# Substitutions in a minibinder against a dienelactone hydrolase domain-containing protein

The target is a dienelactone hydrolase domain-containing protein from Mesangiospermae.

Target sequence: MGGALSIASGVLIPEVDAVVAFYGVPPQELADPTQTRAPVQAHFGELDNFVGFSDITAAKALEEKLKSSGLPHEVHIYPGSGHAFMNRSAEGIKRRKEMGLNDEDEAAVDLAWSRFNSWMSQYLSV

Starting binder sequence: QTLRSAMRRMLEIVRRFADGTLVMEDGDSVVVVARDERNRTVYLRLRAVITYDSRGNEIYRLYFEVSPDGSFEDVDSVVGAPAIRERR

A model of the two together, with the target as the first chain:
């Protein structure tokens, strides 16, 4: 839900200057990403099985919508990673294993944080 | 309250923060409780983090966090981060 809210805020709230989103797209009635006013960087696990929200089909649909917006965008899909792969707490890892996800890709987590920091630095003039 | 209604409420909170009518200090948060389409409880949190640019101007990073049980103990629960440079 947080990725959806982040993208929606970039569509609906003109003061938002940059968006990073993790594993969530906004429902159409909430916000239309073709109308984003902020550059969007989004991150998805390849093995994410939340169909229509954060699965690879939803991620590719988001990318097409962002392309039509004409603003800078990046959509990253991490091979071998599942839903919520950035949550590396013991509880988060346990939850993903209980859902049948195999998320041992610490390289994807490090890369996603590196990309997060680059995006924010580029668009917030830090 | 439904998840969609809660998400709209969270967006209104961001709007009020961005236009200066809602004041949040570094580390402040707002939590909204909702039910998903399977009637499971979902906790949505907006958390404000204030950082500074090289000139000392405030930059606001707003973190959206999601929890099934209301625990938001660490940053590993972060699912999105819009950023706002305007100040109230």
């Amino acid at each position: 839900m947080g990725g959806a809210l982040s993208i929606a805020s970039g569509v609906l709230i003109p003061e938002v200057d940059a968006v990073v989103a993790f594993y969530g797209v906004p429902p159409q009635e909430l916000a239309d990403p073709t109308q984003t006013r902020a550059p969007v960087q989004a991150h998805f696990g390849e093995l994410d099985n939340f169909v229509g929200f954060s699965d690879i089909t939803a991620a590719k649909a988001l990318e097409e919508k962002l392309k039509s917006s004409g603003l800078p965008h990046e959509v990253h899909i991490y091979p071998g990673s599942g839903h919520a792969f950035m949550n590396r707490s013991a509880e988060g890892i346990k939850r993903r294993k209980e859902m049948g996800l195999n998320d041992e890709d610490e390289a994807a987590v490090d890369l996603a944080w590196s990309r997060f920091n680059s995006w924010m630095s580029q668009y917030l003039s830090v | 309250q439904t998840l969609r209604s809660a998400m709209r409420r969270m967006l209104e909170i961001v709007r009020r923060f961005a236009d200066g009518t809602l004041v949040m200090e570094d580390g402040d948060s707002v939590v909204v409780v909702a039910r998903d389409e399977r009637n499971r409880t979902v906790y949505l949190r907006l958390r404000a983090v204030i950082t500074y640019d090289s000139r000392g101007n405030e930059i606001y990073r707003l973190y959206f966090e999601v929890s099934p049980d209301g625990s938001f103990e660490d940053v590993d629960s972060v699912v999105g981060a819009p950023a706002i440079r305007e100040r109230r």

All structures and binding effects described here are computed predictions, and none comes from a measurement.

## The helix and neighboring positions

The first variant has leucine in place of both Arg15, a binder helix residue that rests against target Ile13, and Asp76, a loop residue that meets target Asn87. With these substitutions, the modelled complex seems more loosely bound, and the starting design remains the incumbent. Leu15 makes no lasting contact, Leu76 only grazes target Met86 and Asn87, and binder Met7 loses target Leu30. Leucine may be too short at one site or too nonpolar at the other, but the effects cannot be separated.

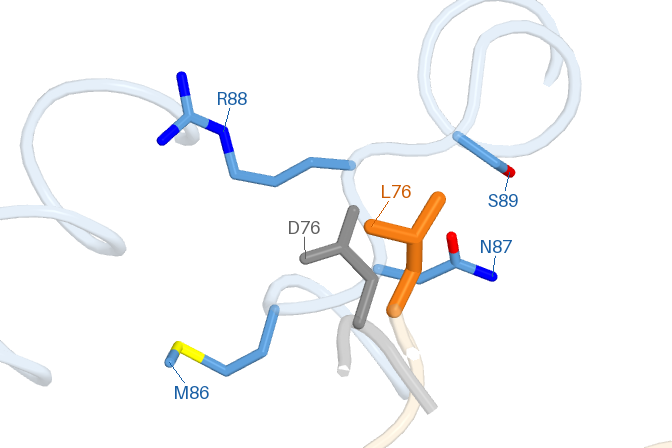
Leucine in place of Asp76 near target Met86, Asn87, Arg88 and Ser89, with the old side chain gray, the new one orange and target residues blue. Throughout, dashed lines are the polar contacts of just the one model drawn; the discussion ignores those that don't recur across predictions.

Next is alanine in place of Leu44, which lies on the binder's second strand and only brushes target Met1. This variant is predicted to bind less avidly than the incumbent. Ala44 brushes Met1 too, and binder Tyr63 gains contact with target Phe116. The contacts do not explain the loss; the larger side chain may support the binder's own fold.

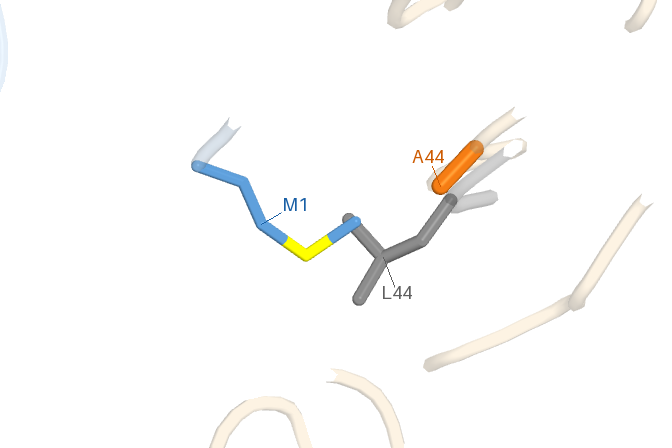
Alanine in place of Leu44, beside target Met1.

Another variant combines phenylalanine in place of Met7, which nestles among target Met1, Leu5 and Leu30, with glutamate in place of Tyr63, which lightly touches target Phe116. The pair is predicted to render the binder far less potent at binding. No reliable bound arrangement emerges. A rigid ring may fit poorly where methionine bends, or a charge may be unwelcome beside Phe116.

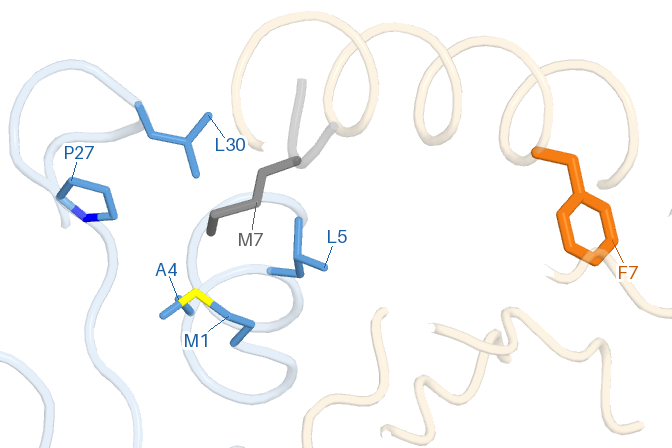
Phenylalanine in place of Met7, overlaid on the earlier pose among target Met1, Leu5, Pro27 and Leu30.

Glutamine in place of Arg8 alters a helix residue with only glancing contacts to target Glu29 and Leu30. The predicted effect on binding is about null, and the incumbent stays. Gln8 still skims Leu30, and the positive charge appears to contribute little here.

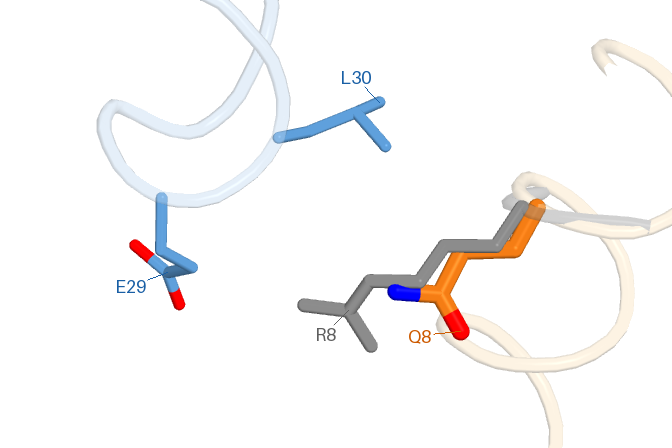
Glutamine in place of Arg8, near target Glu29 and Leu30.

Phenylalanine in place of Leu11 enlarges a helix residue seated against target Leu5, Ala8, Ser9 and Leu30. It leaves the binder's modelled hold looser than the incumbent's. The ring keeps those neighbors and adds target Leu12 and Ile13, but binder Arg15 loses target Ile13 and binder Phe64 loses target Gly2. Despite gains at binder Tyr63 and Arg85, the extra bulk probably disturbs the surrounding fit.

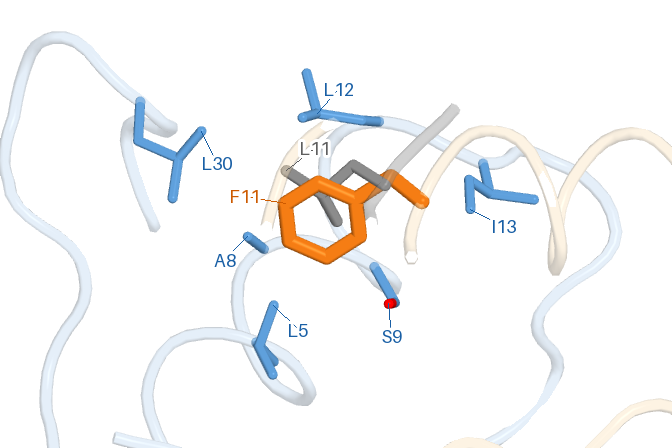
Phenylalanine in place of Leu11, with target Leu5, Ala8, Ser9, Leu12, Ile13 and Leu30.

## The strands and the helix flank

Histidine in place of Phe64 changes a third-strand residue that lies against target Gly2, Leu5 and Ser6. With histidine there, the target is predicted to be engaged far worse than by the incumbent. The model finds no convincing placement for the binder, which suggests that a smaller, polar ring cannot supply the hydrophobic packing this site needs.

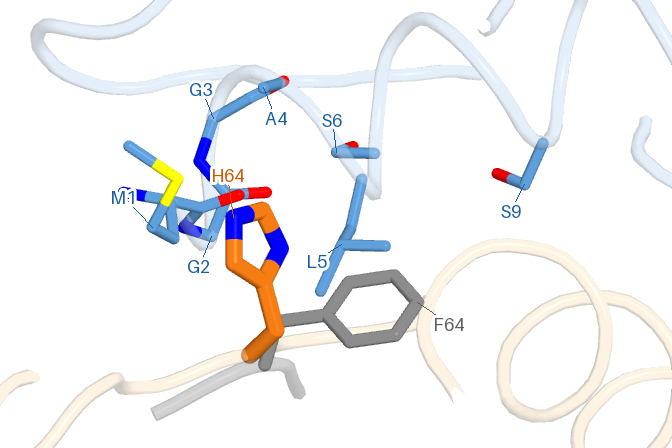
Histidine in place of Phe64, overlaid on the earlier pose near target Gly2, Leu5 and Ser6.

On the binder's fourth strand, valine in place of Ile84 shortens a side chain that contacts target Glu15 and Val16. The modelled complex seems about as tightly bound, so the substitution is not kept. Val84 retains both partners, and the missing methyl group appears dispensable.

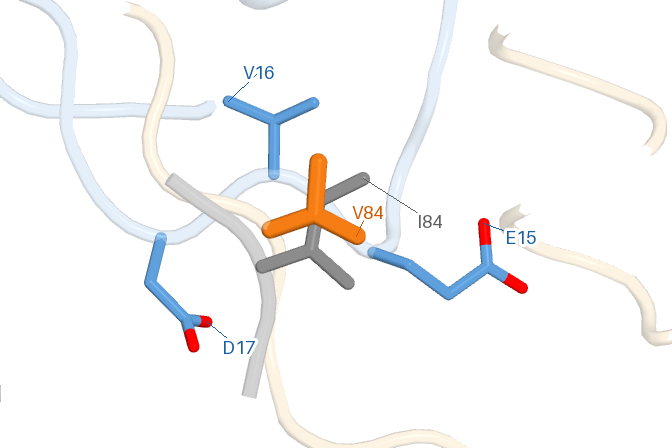
Valine in place of Ile84, beside target Glu15, Val16 and Asp17.

Aspartate in place of Arg8 reverses the charge at the helix position that skims target Glu29 and Leu30. The variant is predicted to bind about as well as the incumbent, which stands. Asp8 touches Leu30 faintly, while binder Arg4 gains that residue as a partner. With positive, neutral and negative side chains faring alike, position 8 appears peripheral.

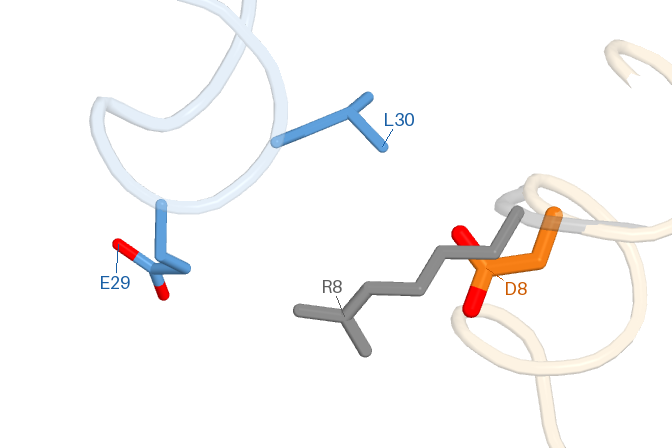
Aspartate in place of Arg8, near target Glu29 and Leu30.

The next variant has valine in place of Tyr63, at the edge of target Phe116, and serine in place of Asp76, against target Asn87. Together they are expected to make the binder far less potent at binding. No dependable complex is obtained. Both earlier variants that changed one of these positions also lost ground, but neither position has been changed alone.

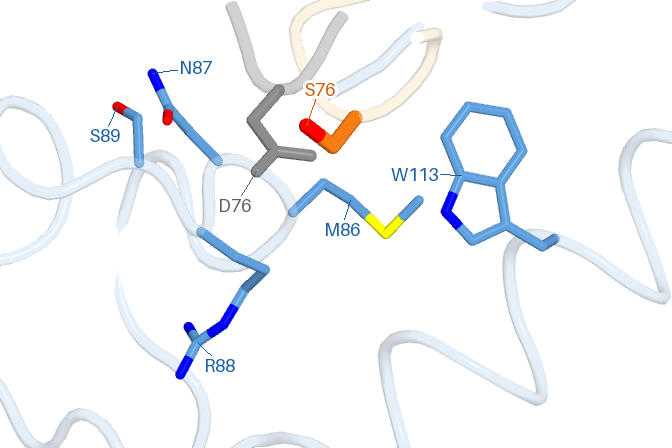
Serine in place of Asp76, with target Met86, Asn87, Arg88, Ser89 and Trp113.

Tyrosine in place of Met10 changes a helix residue that leans on target Leu5. Its computed effect on binding is unfavorable. Tyr10 still meets Leu5, so the contacts offer no explanation, although a stiff ring may conform less well than methionine.

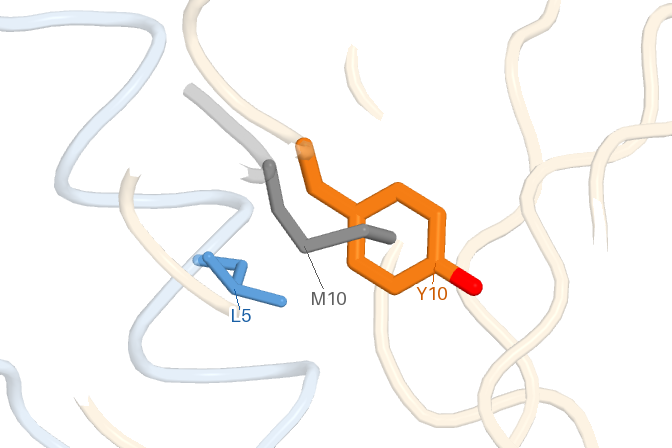
Tyrosine in place of Met10, against target Leu5.

Methionine in place of Phe64, the partner of target Gly2, Leu5 and Ser6, is paired with valine in place of Gly80, which passes close to target Gly2, Gly3, Ser6 and Val20 through Phe22. The pair leaves the predicted hold far looser than the incumbent's. The binder has no well-defined position on the target. Valine may crowd a spot where the fourth strand approaches closely, though loss of the Phe64 ring could equally be responsible.

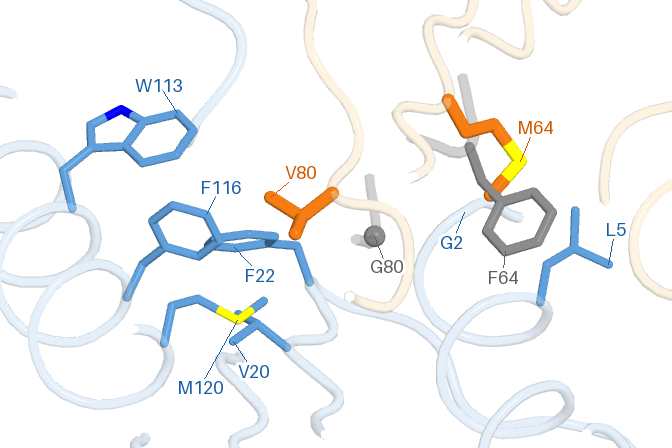
Valine in place of Gly80 and methionine in place of Phe64, among target Gly2, Leu5, Val20, Phe22 and Phe116.

Glutamine in place of Ala83 lengthens a fourth-strand residue that forms backbone hydrogen bonds with target Asp17 and Ala18 and touches target Met120 and Leu124. In the model, the target is engaged about as well as by the incumbent, which is retained. Gln83 keeps the same contacts, suggesting room for a longer side chain but no benefit from a polar tip.

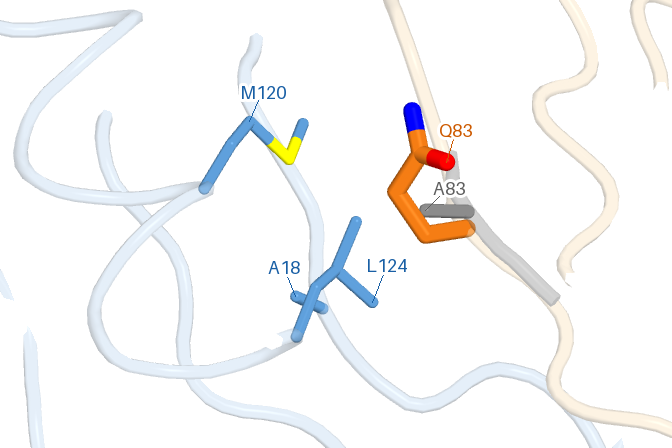
Glutamine in place of Ala83, with target Ala18, Met120 and Leu124.

## Around the target's N-terminus

Glutamine in place of Arg4 removes the charge from a helix residue that lies against target Glu29 and forms a salt bridge with it. The modelled complex seems far more loosely bound. No trustworthy pose remains, implying that this charge pair helps to anchor the start of the helix.

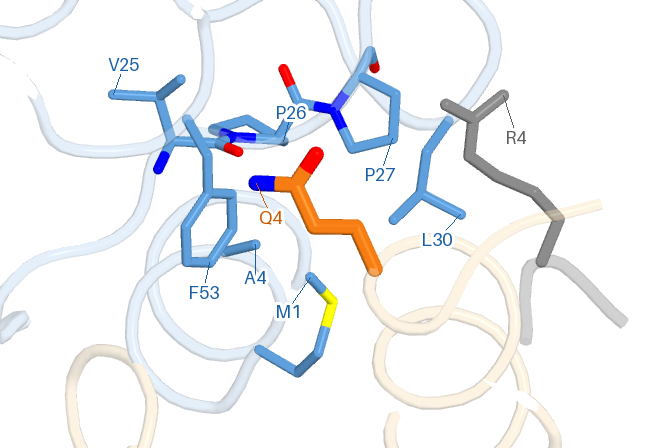
Glutamine in place of Arg4, overlaid on the earlier pose near target Met1, Pro27 and Leu30.

Glutamate in place of Val66 puts a charge on the third strand, where valine contacts target Met1. This variant is predicted to bind more avidly and becomes the incumbent. Glu66 forms a hydrogen bond to the Met1 backbone, and binder Tyr63, Val78 and Pro82 gain contact with target Phe116, Trp113 and Ser9, respectively. The carboxylate probably suits the exposed backbone at the start of the target chain, which valine's side chain cannot hydrogen-bond to.

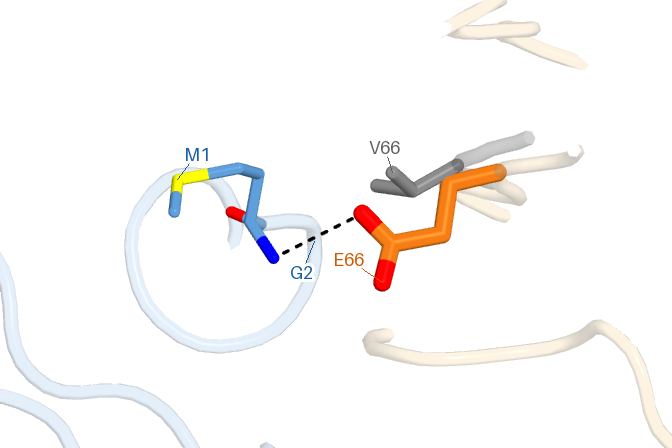
Glutamate in place of Val66, beside target Met1 and Gly2.

On this background come methionine in place of Phe64, which covers target Leu5 and Ser6, and histidine in place of Ile84, which meets target Glu15 and Val16. They are predicted to render the binder far less potent at binding than the incumbent. No credible docking results. Loss of the phenyl ring is a plausible cause, but His84 may contribute.

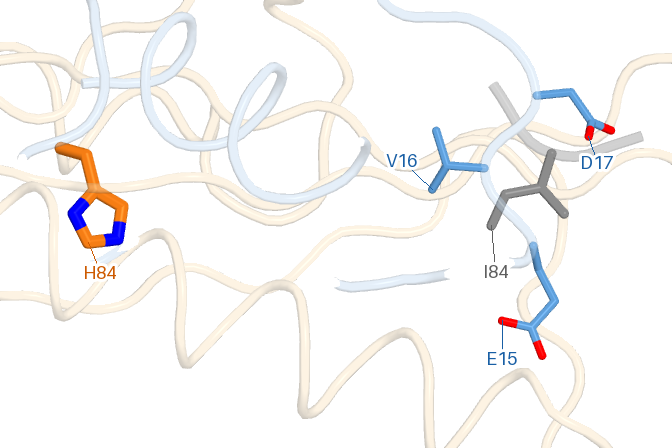
Histidine in place of Ile84, overlaid on the earlier pose beside target Glu15, Val16 and Asp17.

Threonine in place of Phe64, again over target Leu5 and Ser6, is combined with phenylalanine in place of Glu66, the hydrogen-bond partner of target Met1. The computed effect on binding is strongly unfavorable. The binder's placement is unresolved. The variant gives up both a large hydrophobic side chain and a hydrogen-bond acceptor, and either loss could matter.

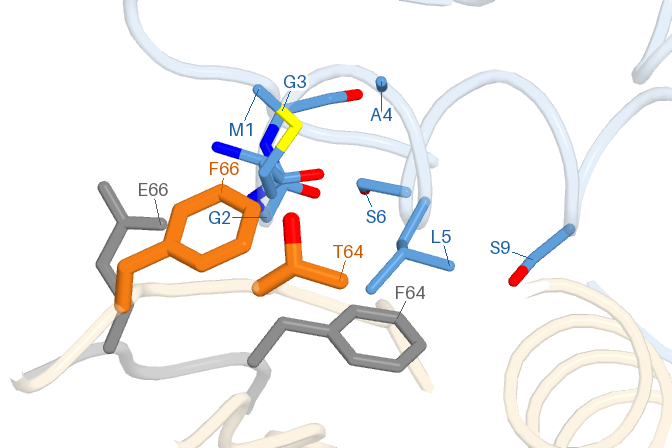
Threonine in place of Phe64 and phenylalanine in place of Glu66, overlaid on the earlier pose along target Met1 through Ser6.

## The loop and the paired strand

Serine in place of Val75, a loop residue with no persistent target contact, accompanies valine in place of Pro82, which touches target Ser6, Ser9 and Val16. The pair leaves the predicted hold tighter, and both substitutions join Glu66 in the incumbent. Ser75 meets target Trp113, while Val82 keeps Ser6 and Val16 and trades Ser9 for target Val19. Binder Asp76 gains hydrogen bonds with target Asn87 and Ser89, although binder Ala81 loses its bond to Ser6. Valine generally suits a strand better than proline, and serine may help the loop settle, but neither can be credited alone.

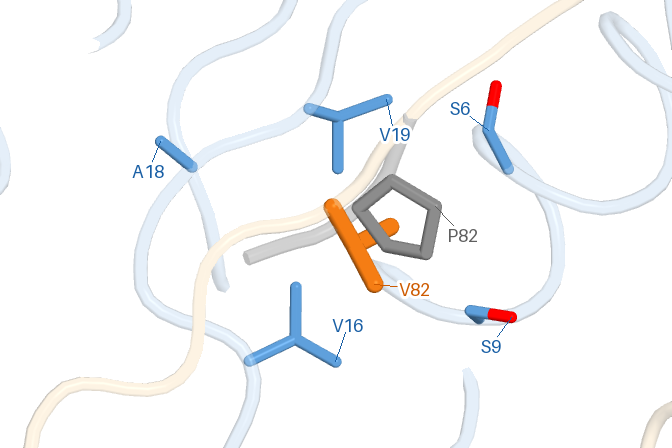
Valine in place of Pro82, among target Ser6, Ser9, Val16, Ala18 and Val19.

Methionine in place of Leu44 revisits the second-strand position that grazes target Met1. The target is predicted to be engaged about as well as by the incumbent, so leucine stays. Met44 instead brushes target Leu5, and binder Arg85 gains a salt bridge with target Asp17. Taken with the alanine result, this suggests that hydrophobic bulk matters more here than exact shape.

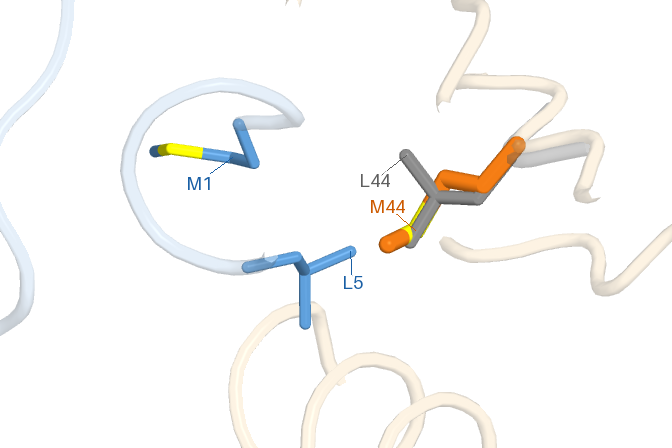
Methionine in place of Leu44, near target Met1 and Leu5.

Leucine in place of Ala83 enlarges the residue that pairs with the backbone of target Asp17 and Ala18 and touches target Met120 and Leu124. The modelled complex seems more tightly bound, and this variant becomes the incumbent. Leu83 preserves the backbone bonds and gives up Met120, lying against target Ala18, Tyr123 and Leu124. Because glutamine brought no gain, the benefit probably comes from a branched, nonpolar side chain on this hydrophobic patch.

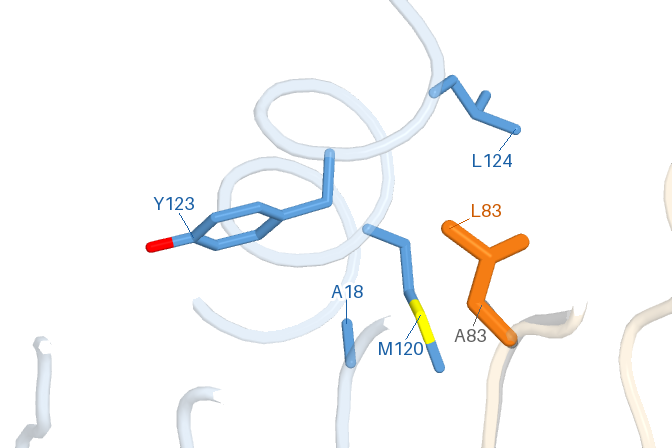
Leucine in place of Ala83, with target Ala18, Met120, Tyr123 and Leu124.

## The interface as a whole

The best design carries Glu66, Ser75, Val82 and Leu83. It is predicted to bind far better than the starting design, with a confidently modelled interface.

Final binder sequence: QTLRSAMRRMLEIVRRFADGTLVMEDGDSVVVVARDERNRTVYLRLRAVITYDSRGNEIYRLYFEESPDGSFEDSDSVVGAVLIRERR

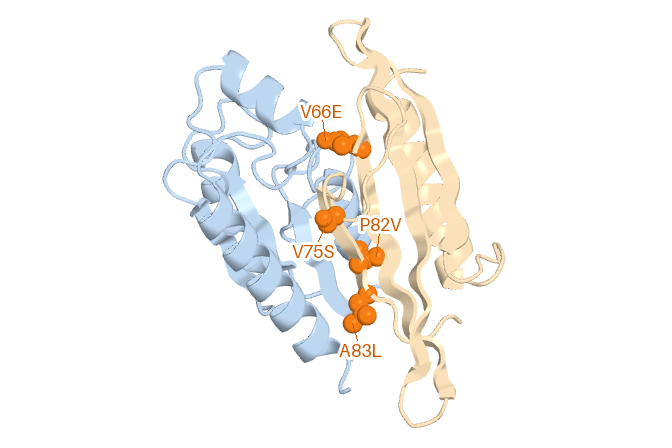
The final complex, with the target pale blue, the binder pale orange and side chains that differ from the start as orange spheres.

The predictions favor a binder strand that pairs with the target's backbone: Val79, Ala81 and Leu83 bond along target Asp17 through Phe22. Leucine is preferred at binder position 83, and either isoleucine or valine serves at 84. Valine at 82 and serine at 75 are supported only as a pair. Binder Tyr63, Asp76 and Gly80 are prudently kept, although the evidence comes only from combined substitutions.

Around target Leu5, the predictions favor Phe64 from the binder's sheet and nonaromatic hydrophobic side chains from its helix, namely Met10, Leu11 and, less certainly, Met7. Beside this patch they favor arginine at binder position 4 for target Glu29, and glutamate at 66 for the backbone of target Met1 and Gly2. Binder position 8 tolerates either charge, while 44 accepts leucine or methionine. The changes they most clearly discourage are replacing Phe64, neutralizing Arg4, placing aromatic rings at 10 or 11, and trimming Leu44 to alanine.